Client: How does this antibody Fv sit on its target, a PadR family transcriptional regulator from Euryarchaeota?

Target: MRDHKHQGRGFLSFLILWMLRNDKMNGSEITDEMEKRKGRRFSPGTIYPVLKKLKDKGLIIDDEEKRYSLTEKGKKELIIRIDNFFKSFHDLEEMRKYRNDYEQ

Starting design: VH: QVQLVQSGAEVKKPGASVKVSCKASGYSFDDLLLNWMRQAPGQGLEWMGWILTDDGETTYADKFQGRVTFTLDTSISTAYMELSRLRSDDTAVYYCARLPERYLYTGQYESIWGQGTLVTVSS VL: DVVMTQSPLSLPVTLGQPASISCRSSQSLLFGNRNNWLHWYLQKPGQSPQLLIYLASNRFSGVPDRFSGSGSGTDFTLKISRVEAEDVGVYYCMQDFSAPFTFGQGTKLEIK

Predicted starting complex, target first:
Amino acid sequence: MRDHKHQGRGFLSFLILWMLRNDKMNGSEITDEMEKRKGRRFSPGTIYPVLKKLKDKGLIIDDEEKRYSLTEKGKKELIIRIDNFFKSFHDLEEMRKYRNDYEQ
Amino acid sequence: QVQLVQSGAEVKKPGASVKVSCKASGYSFDDLLLNWMRQAPGQGLEWMGWILTDDGETTYADKFQGRVTFTLDTSISTAYMELSRLRSDDTAVYYCARLPERYLYTGQYESIWGQGTLVTVSS
Amino acid sequence: DVVMTQSPLSLPVTLGQPASISCRSSQSLLFGNRNNWLHWYLQKPGQSPQLLIYLASNRFSGVPDRFSGSGSGTDFTLKISRVEAEDVGVYYCMQDFSAPFTFGQGTKLEIK
């Protein structure tokens, strides 16, 4: 049984938590920012179910204007996600150097 | 460019399960939104849910919640749809698809459907 | 759930004549005052659906310019300016504005 085969390297929920680190954002603003980051425009029917799942997990909350923000649990989850990212990519500066040296 | 190639037709008895595969090629598998639809003979299209290949996040239509499971095998760029406790009215062509979205690499809108997989459930 | 209602459901057309298909949604598909998340598909006999129009009015790559889409909010129209034999099949409108994503019932276009 391959325990990680449904956990690709994508970052949709991670990126949403990251976007909300400092600011409240509504669904339209999240969609716009996601387009800039992933280069594709997700439908509301894609973004809102992800937001709902994050909210149901207690990671984000919304206000009466449907602006989302991180909860304290959400902030802790974001830190865990950041730590896991850098554990996998602990040599990110070496990767940048390798890329830059390629043309030499 | 991107192709979605599905597994072959299946015949099942009521109460069994079926697992349909959908292999992607052309781009990285870990950045796709894959939707599953079905179409009963002579009828229209019905959405079953989607899976994000980046983290395995899923959404299932309520009608299928509890009977359908989407999974991934990223080592072979393949998504799966498994439908359990099959009934005769689950007889349909099942499709995996990317719905309209602008793709970062090409800068163009992309949409592509697999060729479909006929699943026949007969007693 | 968003209900998508197409009319007509059966559309016999003389070759070379225009055709028009209506799609009405039970709620607005306009998001952020910018895009209508409504798409049109053609399913030719024995084939998978193929995209014609995305976001209500944008022609997908490779689709002939005789196909056009219009409308906003809850009322949408697909037009074919001159029907050709290759246009035979079932036309579906579909929304991905809200899960569950839903399709219209389909409009079967036939040459009479």
């Amino acid at each position: 049984m391959r325990d990680h085969k449904h956990q690709g390297r994508g970052f949709l929920s991670f990126l949403i938590l990251w976007m909300l680190r400092n600011d409240k954002m509504n669904g339209s603003e999240i969609t716009d920012e996601m387009e800039k980051r992933k280069g594709r425009r997700f439908s509301p029917g894609t973004i809102y179910p992800v937001l709902k799942k994050l909210k149901d997990k207690g990671l984000i909350i919304d206000d009466e204007e449907k602006r989302y923000s991180l909860t304290e649990k959400g902030k802790k989850e974001l830190i865990i996600r950041i730590d896991n990212f850098f554990k996998s990519f602990h040599d990110l500066e070496e990767m940048r150097k390798y890329r830059n040296d390629y043309e030499q | 460019q991107v192709q979605l190639v599905q597994s072959g037709a299946e015949v099942k008895k009521p109460g069994a399960s079926v697992k349909v595969s959908c292999k992607a090629s052309g781009y990285s598998f870990d950045d796709l939104l894959l939707n599953w639809m079905r179409q009963a003979p002579g009828q229209g299209l019905e959405w079953m849910g989607w899976i994000l290949t980046d983290d395995g996040e899923t959404t299932y239509a309520d009608k299928f919640q509890g009977r359908v499971t989407f999974t991934l095998d990223t080592s072979i760029s393949t998504a799966y749809m498994e439908l359990s406790r099959l009934r005769s009215d689950d007889t349909a062509v099942y499709y995996c698809a990317r719905l309209p979205e602008r793709y970062l690499y090409t800068g163009q809108y992309e949409s592509i459907w697999g060729q479909g997989t006929l699943v026949t459930v007969s007693s | 759930d968003v209900v998508m209602t197409q009319s007509p459901l059966s559309l016999p057309v003389t070759l070379g004549q225009p055709a028009s298909i209506s799609c009405r949604s039970s709620q607005s598909l306009l998001f952020g005052n910018r895009n209508n998340w409504l798409h049109w598909y053609l399913q030719k006999p024995g084939q998978s659906p193929q995209l014609l129009i995305y976001l209500a009015s944008n022609r997908f790559s490779g689709v002939p310019d005789r196909f056009s889409g219009s409308g906003s909010g809850t009322d949408f129209t697909l037009k074919i300016s001159r029907v050709e034999a290759e246009d035979v099949g079932v036309y579906y409108c579909m929304q991905d504005f809200s899960a569950p994503f839903t399709f219209g019932q389909g409009t079967k276009l036939e040459i009479k």

Consultant: All structures and binding effects here are computed, not measured. With each chain numbered sequentially, acidic heavy residues meet target bases: D31 and D54 pair with K38, E101 with R40, and E57 with K53. Light F31, W37, D96, F97 and F101 gather around target S43, P44 and G45, where a loop enters a helix. This is our template until something improves on it.

Client: Light F31 lies against target S28, P44 and Y48. What does F to V at position 31 do?

Consultant: Predicted affinity is lower. Valine keeps only target P44, probably because it is too short to span the surface the ring covers.

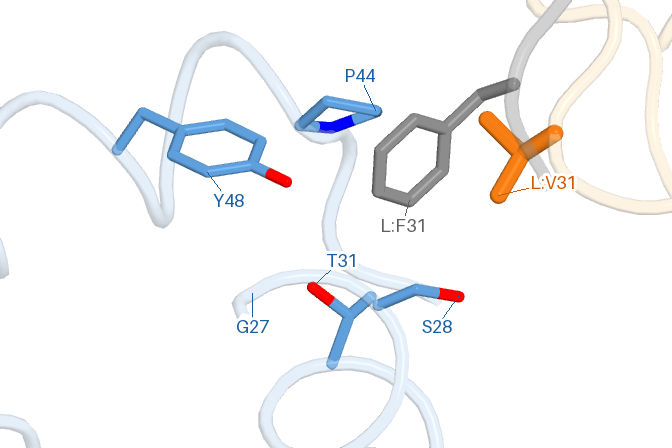
Light F to V at position 31 near target S28, P44 and Y48, with the old side chain gray, the new orange and target residues blue. Each close-up shows one of several predicted models, with close polar atoms joined by dashes; the description keeps to bonds found in a majority of the models.

Client: And light F to W at position 101, which rests on target G45?

Consultant: Predicted affinity is about the same, so the template stays. The larger ring also reaches target T46, without evident benefit.

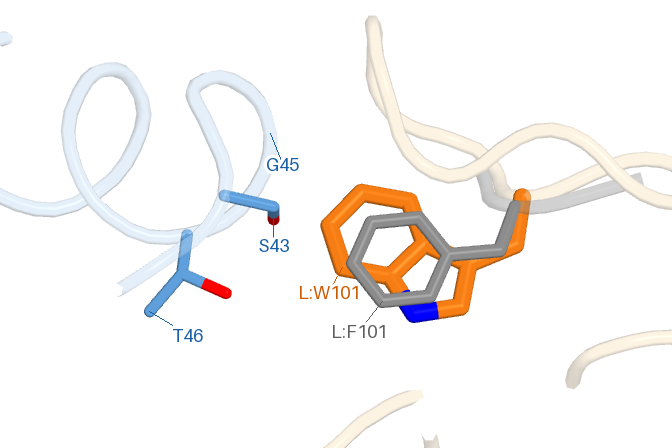
Light F to W at position 101, beside target G45 and T46.

Client: Heavy D55 grazes target G8, G10 and L12; light F97 contacts target P44 and G45. What about D to E at position 55 with F to H at position 97?

Consultant: Predicted binding hardly changes. Glutamate meets target H6 and G10, while histidine preserves the phenylalanine's contacts. Neither is kept.

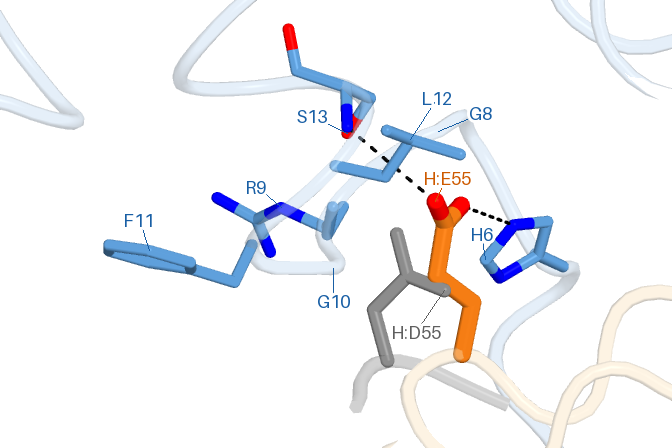
Heavy D to E at position 55, near target H6 and G10.

Client: Suppose heavy D to L at position 55 accompanies light D to Y at position 96, whose backbone hydrogen-bonds to target S43 and G45?

Consultant: That variant is predicted to impair binding. Its placement is too uncertain for contacts to explain why.

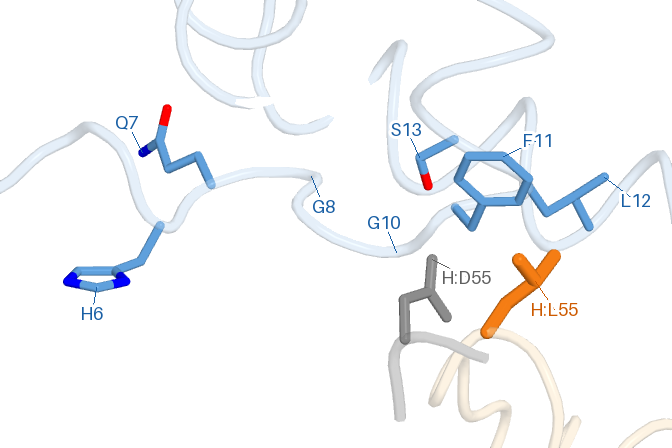
Heavy D to L at position 55, near target G10 and L12.

Client: What about light F to N at position 97, removing the ring from target P44?

Consultant: Predicted affinity is higher, making this the template. The backbone bond to target G45 survives, and heavy D55 gains a hydrogen bond to target F11's backbone. The ring appears dispensable; the benefit may come from an adjustment across the interface.

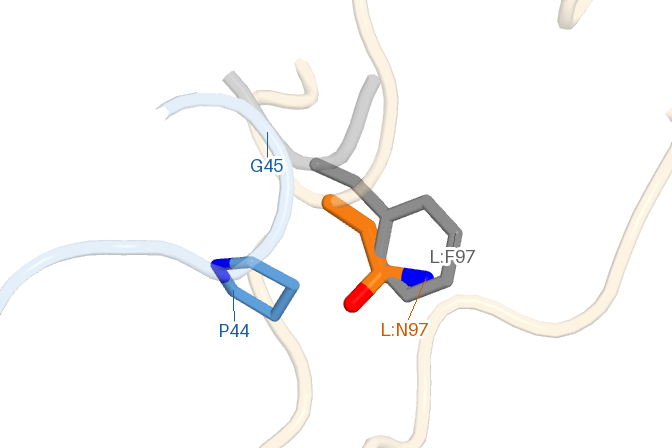
Light F to N at position 97, beside target P44 and G45.

Client: Light D96 also nestles against target S43. How does D to L at position 96 fare?

Consultant: It is predicted to diminish binding. The backbone bonds persist, but the close fit against target S43 goes, as does heavy D54's salt bridge. A small polar residue may suit this spot better.

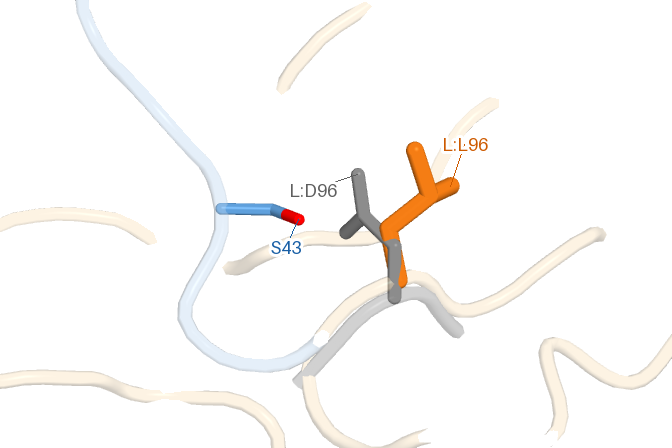
Light D to L at position 96, beside target S43.

Client: Heavy D55 now touches target G10 and F11. What of D to Y at position 55?

Consultant: Predicted affinity holds about level, and aspartate stays. Tyrosine leans on target F11, perhaps offsetting the lost hydrogen bond and heavy E57's lost salt bridge.

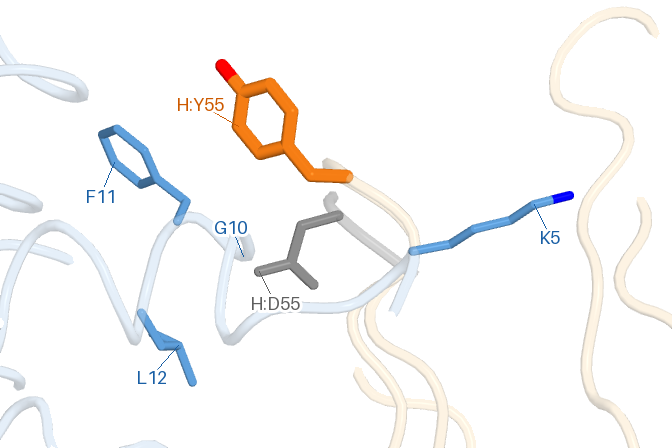
Heavy D to Y at position 55, near target G10 and F11.

Client: And heavy W to M at position 50, over target T46 and P49?

Consultant: Predicted binding is essentially unchanged. Methionine covers both residues, so a flexible hydrophobic chain seems sufficient. The template retains tryptophan.

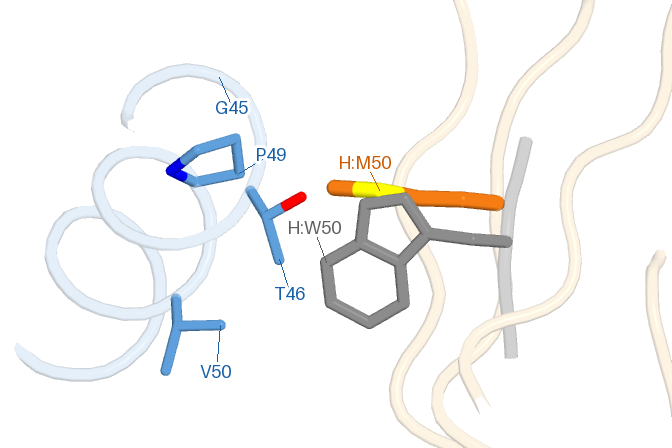
Heavy W to M at position 50, beside target T46 and P49.

Client: Heavy D31 now forms salt bridges with target K38 and R40. What happens with D to E at position 31?

Consultant: Predicted affinity is lower. Both bridges disappear, leaving the backbone bond to target R40. The extra methylene probably carries the charge out of position.

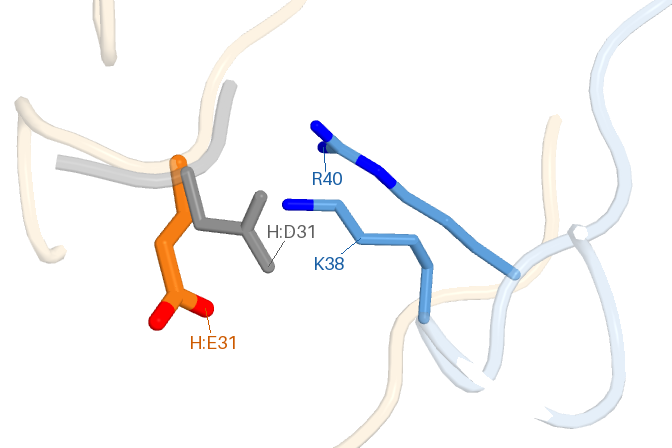
Heavy D to E at position 31, beside target K38 and R40.

Client: What about heavy D to N at position 31 plus heavy D to W at position 54, target K38's other acidic partner?

Consultant: Together they are predicted to impair binding. Asparagine hydrogen-bonds to target R40, and tryptophan lies against target K38 and F42. These contacts apparently cannot replace the salt bridges, though neither substitution is isolated.

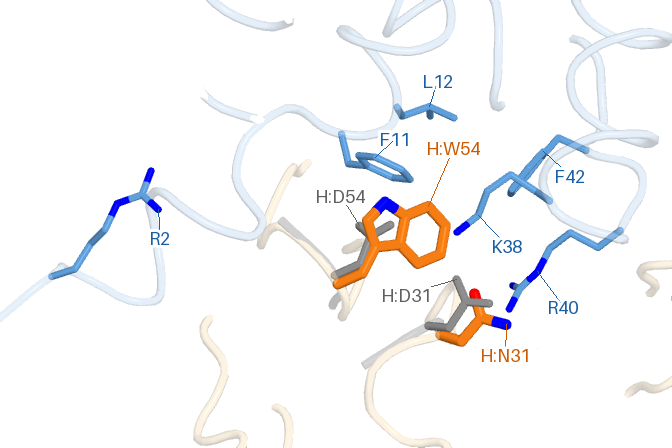
Heavy D to N at position 31 and D to W at position 54, near target K38, R40 and F42.

Client: And heavy D to F at position 31, facing those same bases?

Consultant: This is predicted to diminish binding. The ring touches target K38 and R40 but cannot pair with their charges. The position seems to need both aspartate's charge and its length.

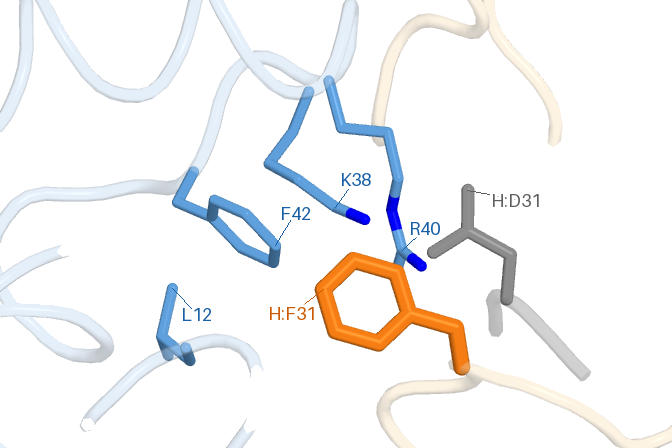
Heavy D to F at position 31, beside target K38 and R40.

Client: Heavy R102 skims target E35 and G39 through R41; light G32 brushes target S28. What follows from R to G at position 102 with G to D at position 32?

Consultant: The pair is predicted to boost binding and enters the template. Glycine makes a backbone hydrogen bond with target R41, and aspartate hydrogen-bonds to target S28. Removing a positive charge near target arginines may also help, but the contributions cannot be separated.

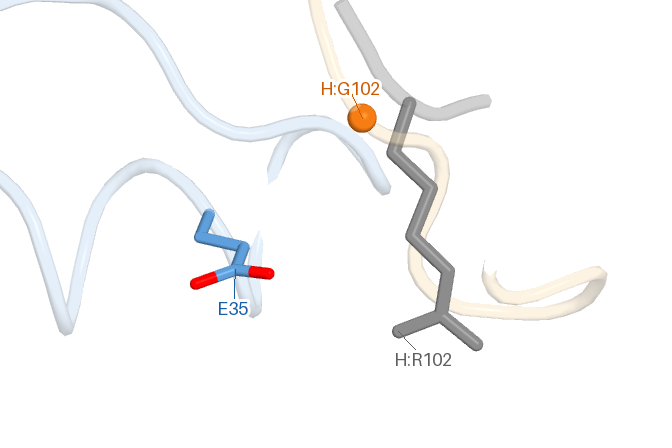
Heavy R to G at position 102, near target E35.

Client: Heavy E57 pairs with target K53, and heavy L104 bonds backbone to backbone with target G39. How about E to K at position 57 with L to M at position 104?

Consultant: Predicted affinity is much lower. The new lysine sits near target K57, and methionine loses the hold on target G39. Repulsion, the lost bond, or both could be responsible.

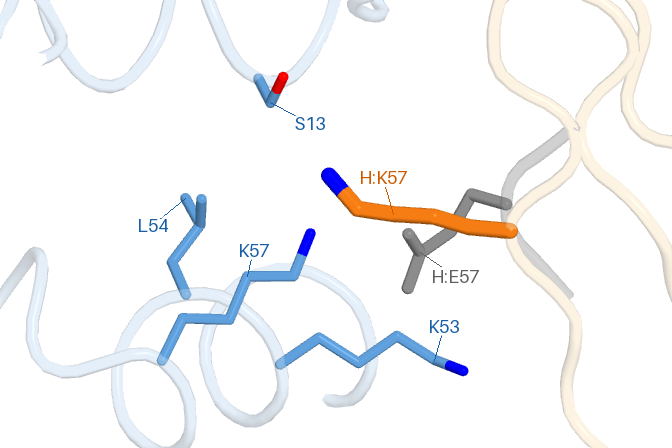
Heavy E to K at position 57 near target K53 and K57, with the old binder laid onto the new pose.

Client: What if heavy E to N at position 57 comes with heavy D to V at position 55, currently against target G10?

Consultant: That is predicted to impair binding severely. Both new side chains make only glancing contact, and the bridge to target K53 is gone. This again suggests, without isolating it, that heavy E57 matters.

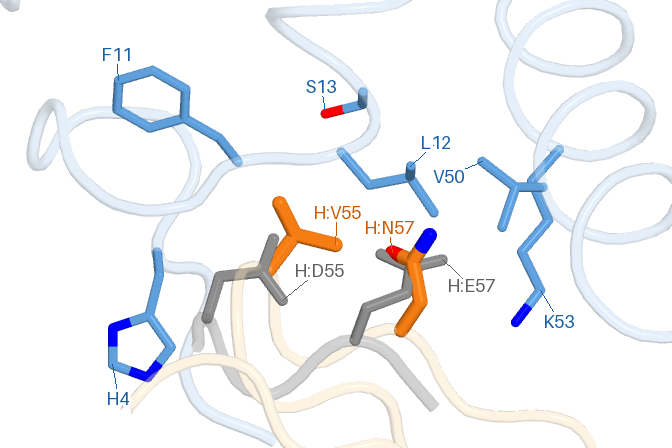
Heavy D to V at position 55 and E to N at position 57 near target S13 and K53, with the old binder laid onto the new pose.

Client: Consider heavy D to Y at position 55 with light F to K at position 101, which touch target G10 and G45 respectively.

Consultant: Predicted affinity is higher, and both join the template. Tyrosine meets target F11, while lysine keeps target G45 and hydrogen-bonds to T46. Heavy E57 now bonds to the backbone of target F11 and L12, although light D96 and N97 each lose a backbone bond. Tyrosine alone makes little difference on an earlier template, so lysine or the combination may explain the gain.

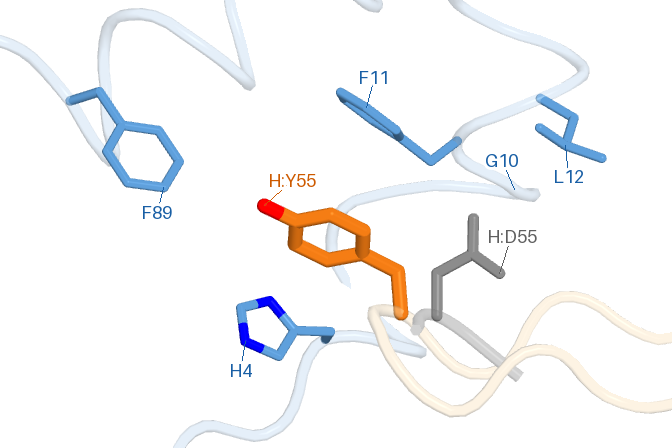
Heavy D to Y at position 55, near target G10, F11 and L12.

Client: Heavy D54 still pairs with target K38, and heavy E57 engages target G10 through S13. What about D to E at position 54 with E to W at position 57?

Consultant: They are predicted to diminish binding sharply. No reliable pose emerges, so the structural cause remains open.

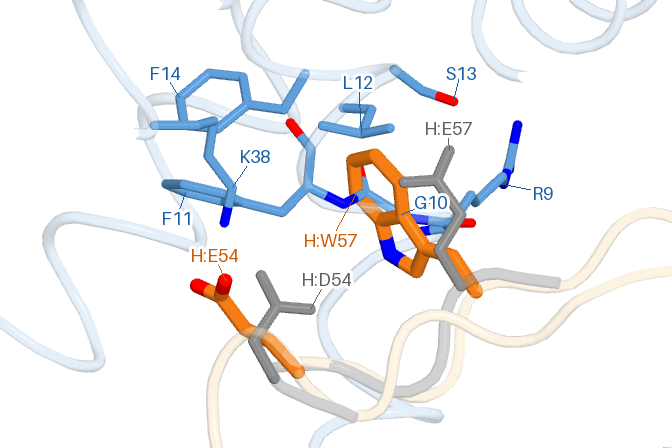
Heavy D to E at position 54 and E to W at position 57 near target F11, S13 and K38, with the variant laid onto the earlier pose.

Client: Light W37 contacts target S43 and P44, and light N97 also touches P44. What about W to Y at position 37 with N to Y at position 97?

Consultant: Predicted affinity is lower. Light Y37 keeps its partners, while light Y97 leaves target P44 and regains the backbone bond to G45. These contacts do not clearly explain the decline.

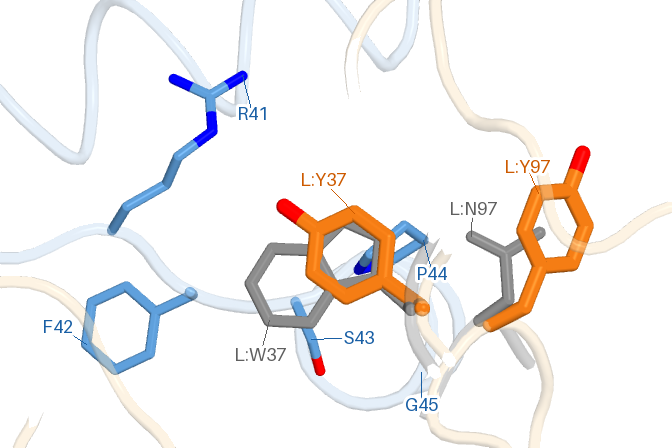
Light W to Y at position 37 and N to Y at position 97, near target S43, P44 and G45.

Client: Which design comes out best?

Consultant: The current template, with heavy Y55 and G102 and light D32, N97 and K101. Its modelled interface is confident, and its predicted affinity is much higher than the starting design's.

Final design: VH: QVQLVQSGAEVKKPGASVKVSCKASGYSFDDLLLNWMRQAPGQGLEWMGWILTDYGETTYADKFQGRVTFTLDTSISTAYMELSRLRSDDTAVYYCARLPEGYLYTGQYESIWGQGTLVTVSS VL: DVVMTQSPLSLPVTLGQPASISCRSSQSLLFDNRNNWLHWYLQKPGQSPQLLIYLASNRFSGVPDRFSGSGSGTDFTLKISRVEAEDVGVYYCMQDNSAPKTFGQGTKLEIK

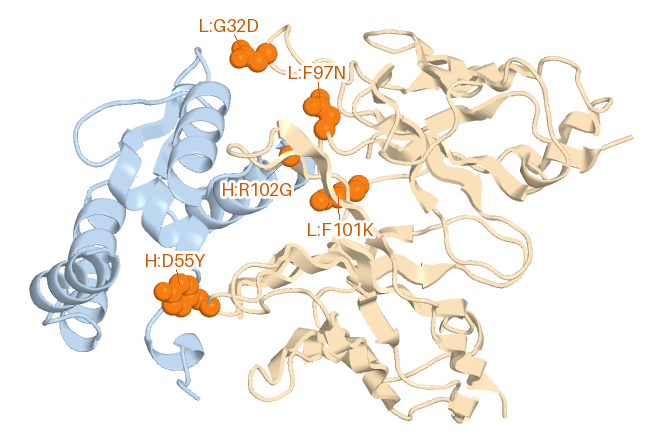
The final complex, with the target pale blue, the binder pale orange and substituted side chains as orange spheres.

Client: So what does this target want from a binder?

Consultant: The predictions favor acids facing target K38 and R40: heavy D31, specifically aspartate, alongside D54 and E101. Heavy G102 and L104 hold the neighboring loop through backbone bonds. Heavy E57 supplies hydrogen bonds to target F11 through S13, with heavy Y55 resting alongside.

Around target P44, they favor an aromatic ring at light 31, aspartate at light 96 and asparagine over phenylalanine at light 97. Light D32 and K101 offer polar partners to target S28 and T46, though each is supported only as part of a pair. Heavy 50 tolerates methionine.

They argue against shrinking light F31, placing bulky hydrophobic residues at light 96, or lengthening or neutralizing heavy D31. Replacing heavy E57 deserves particular caution, since every paired substitution that does so has much lower predicted affinity.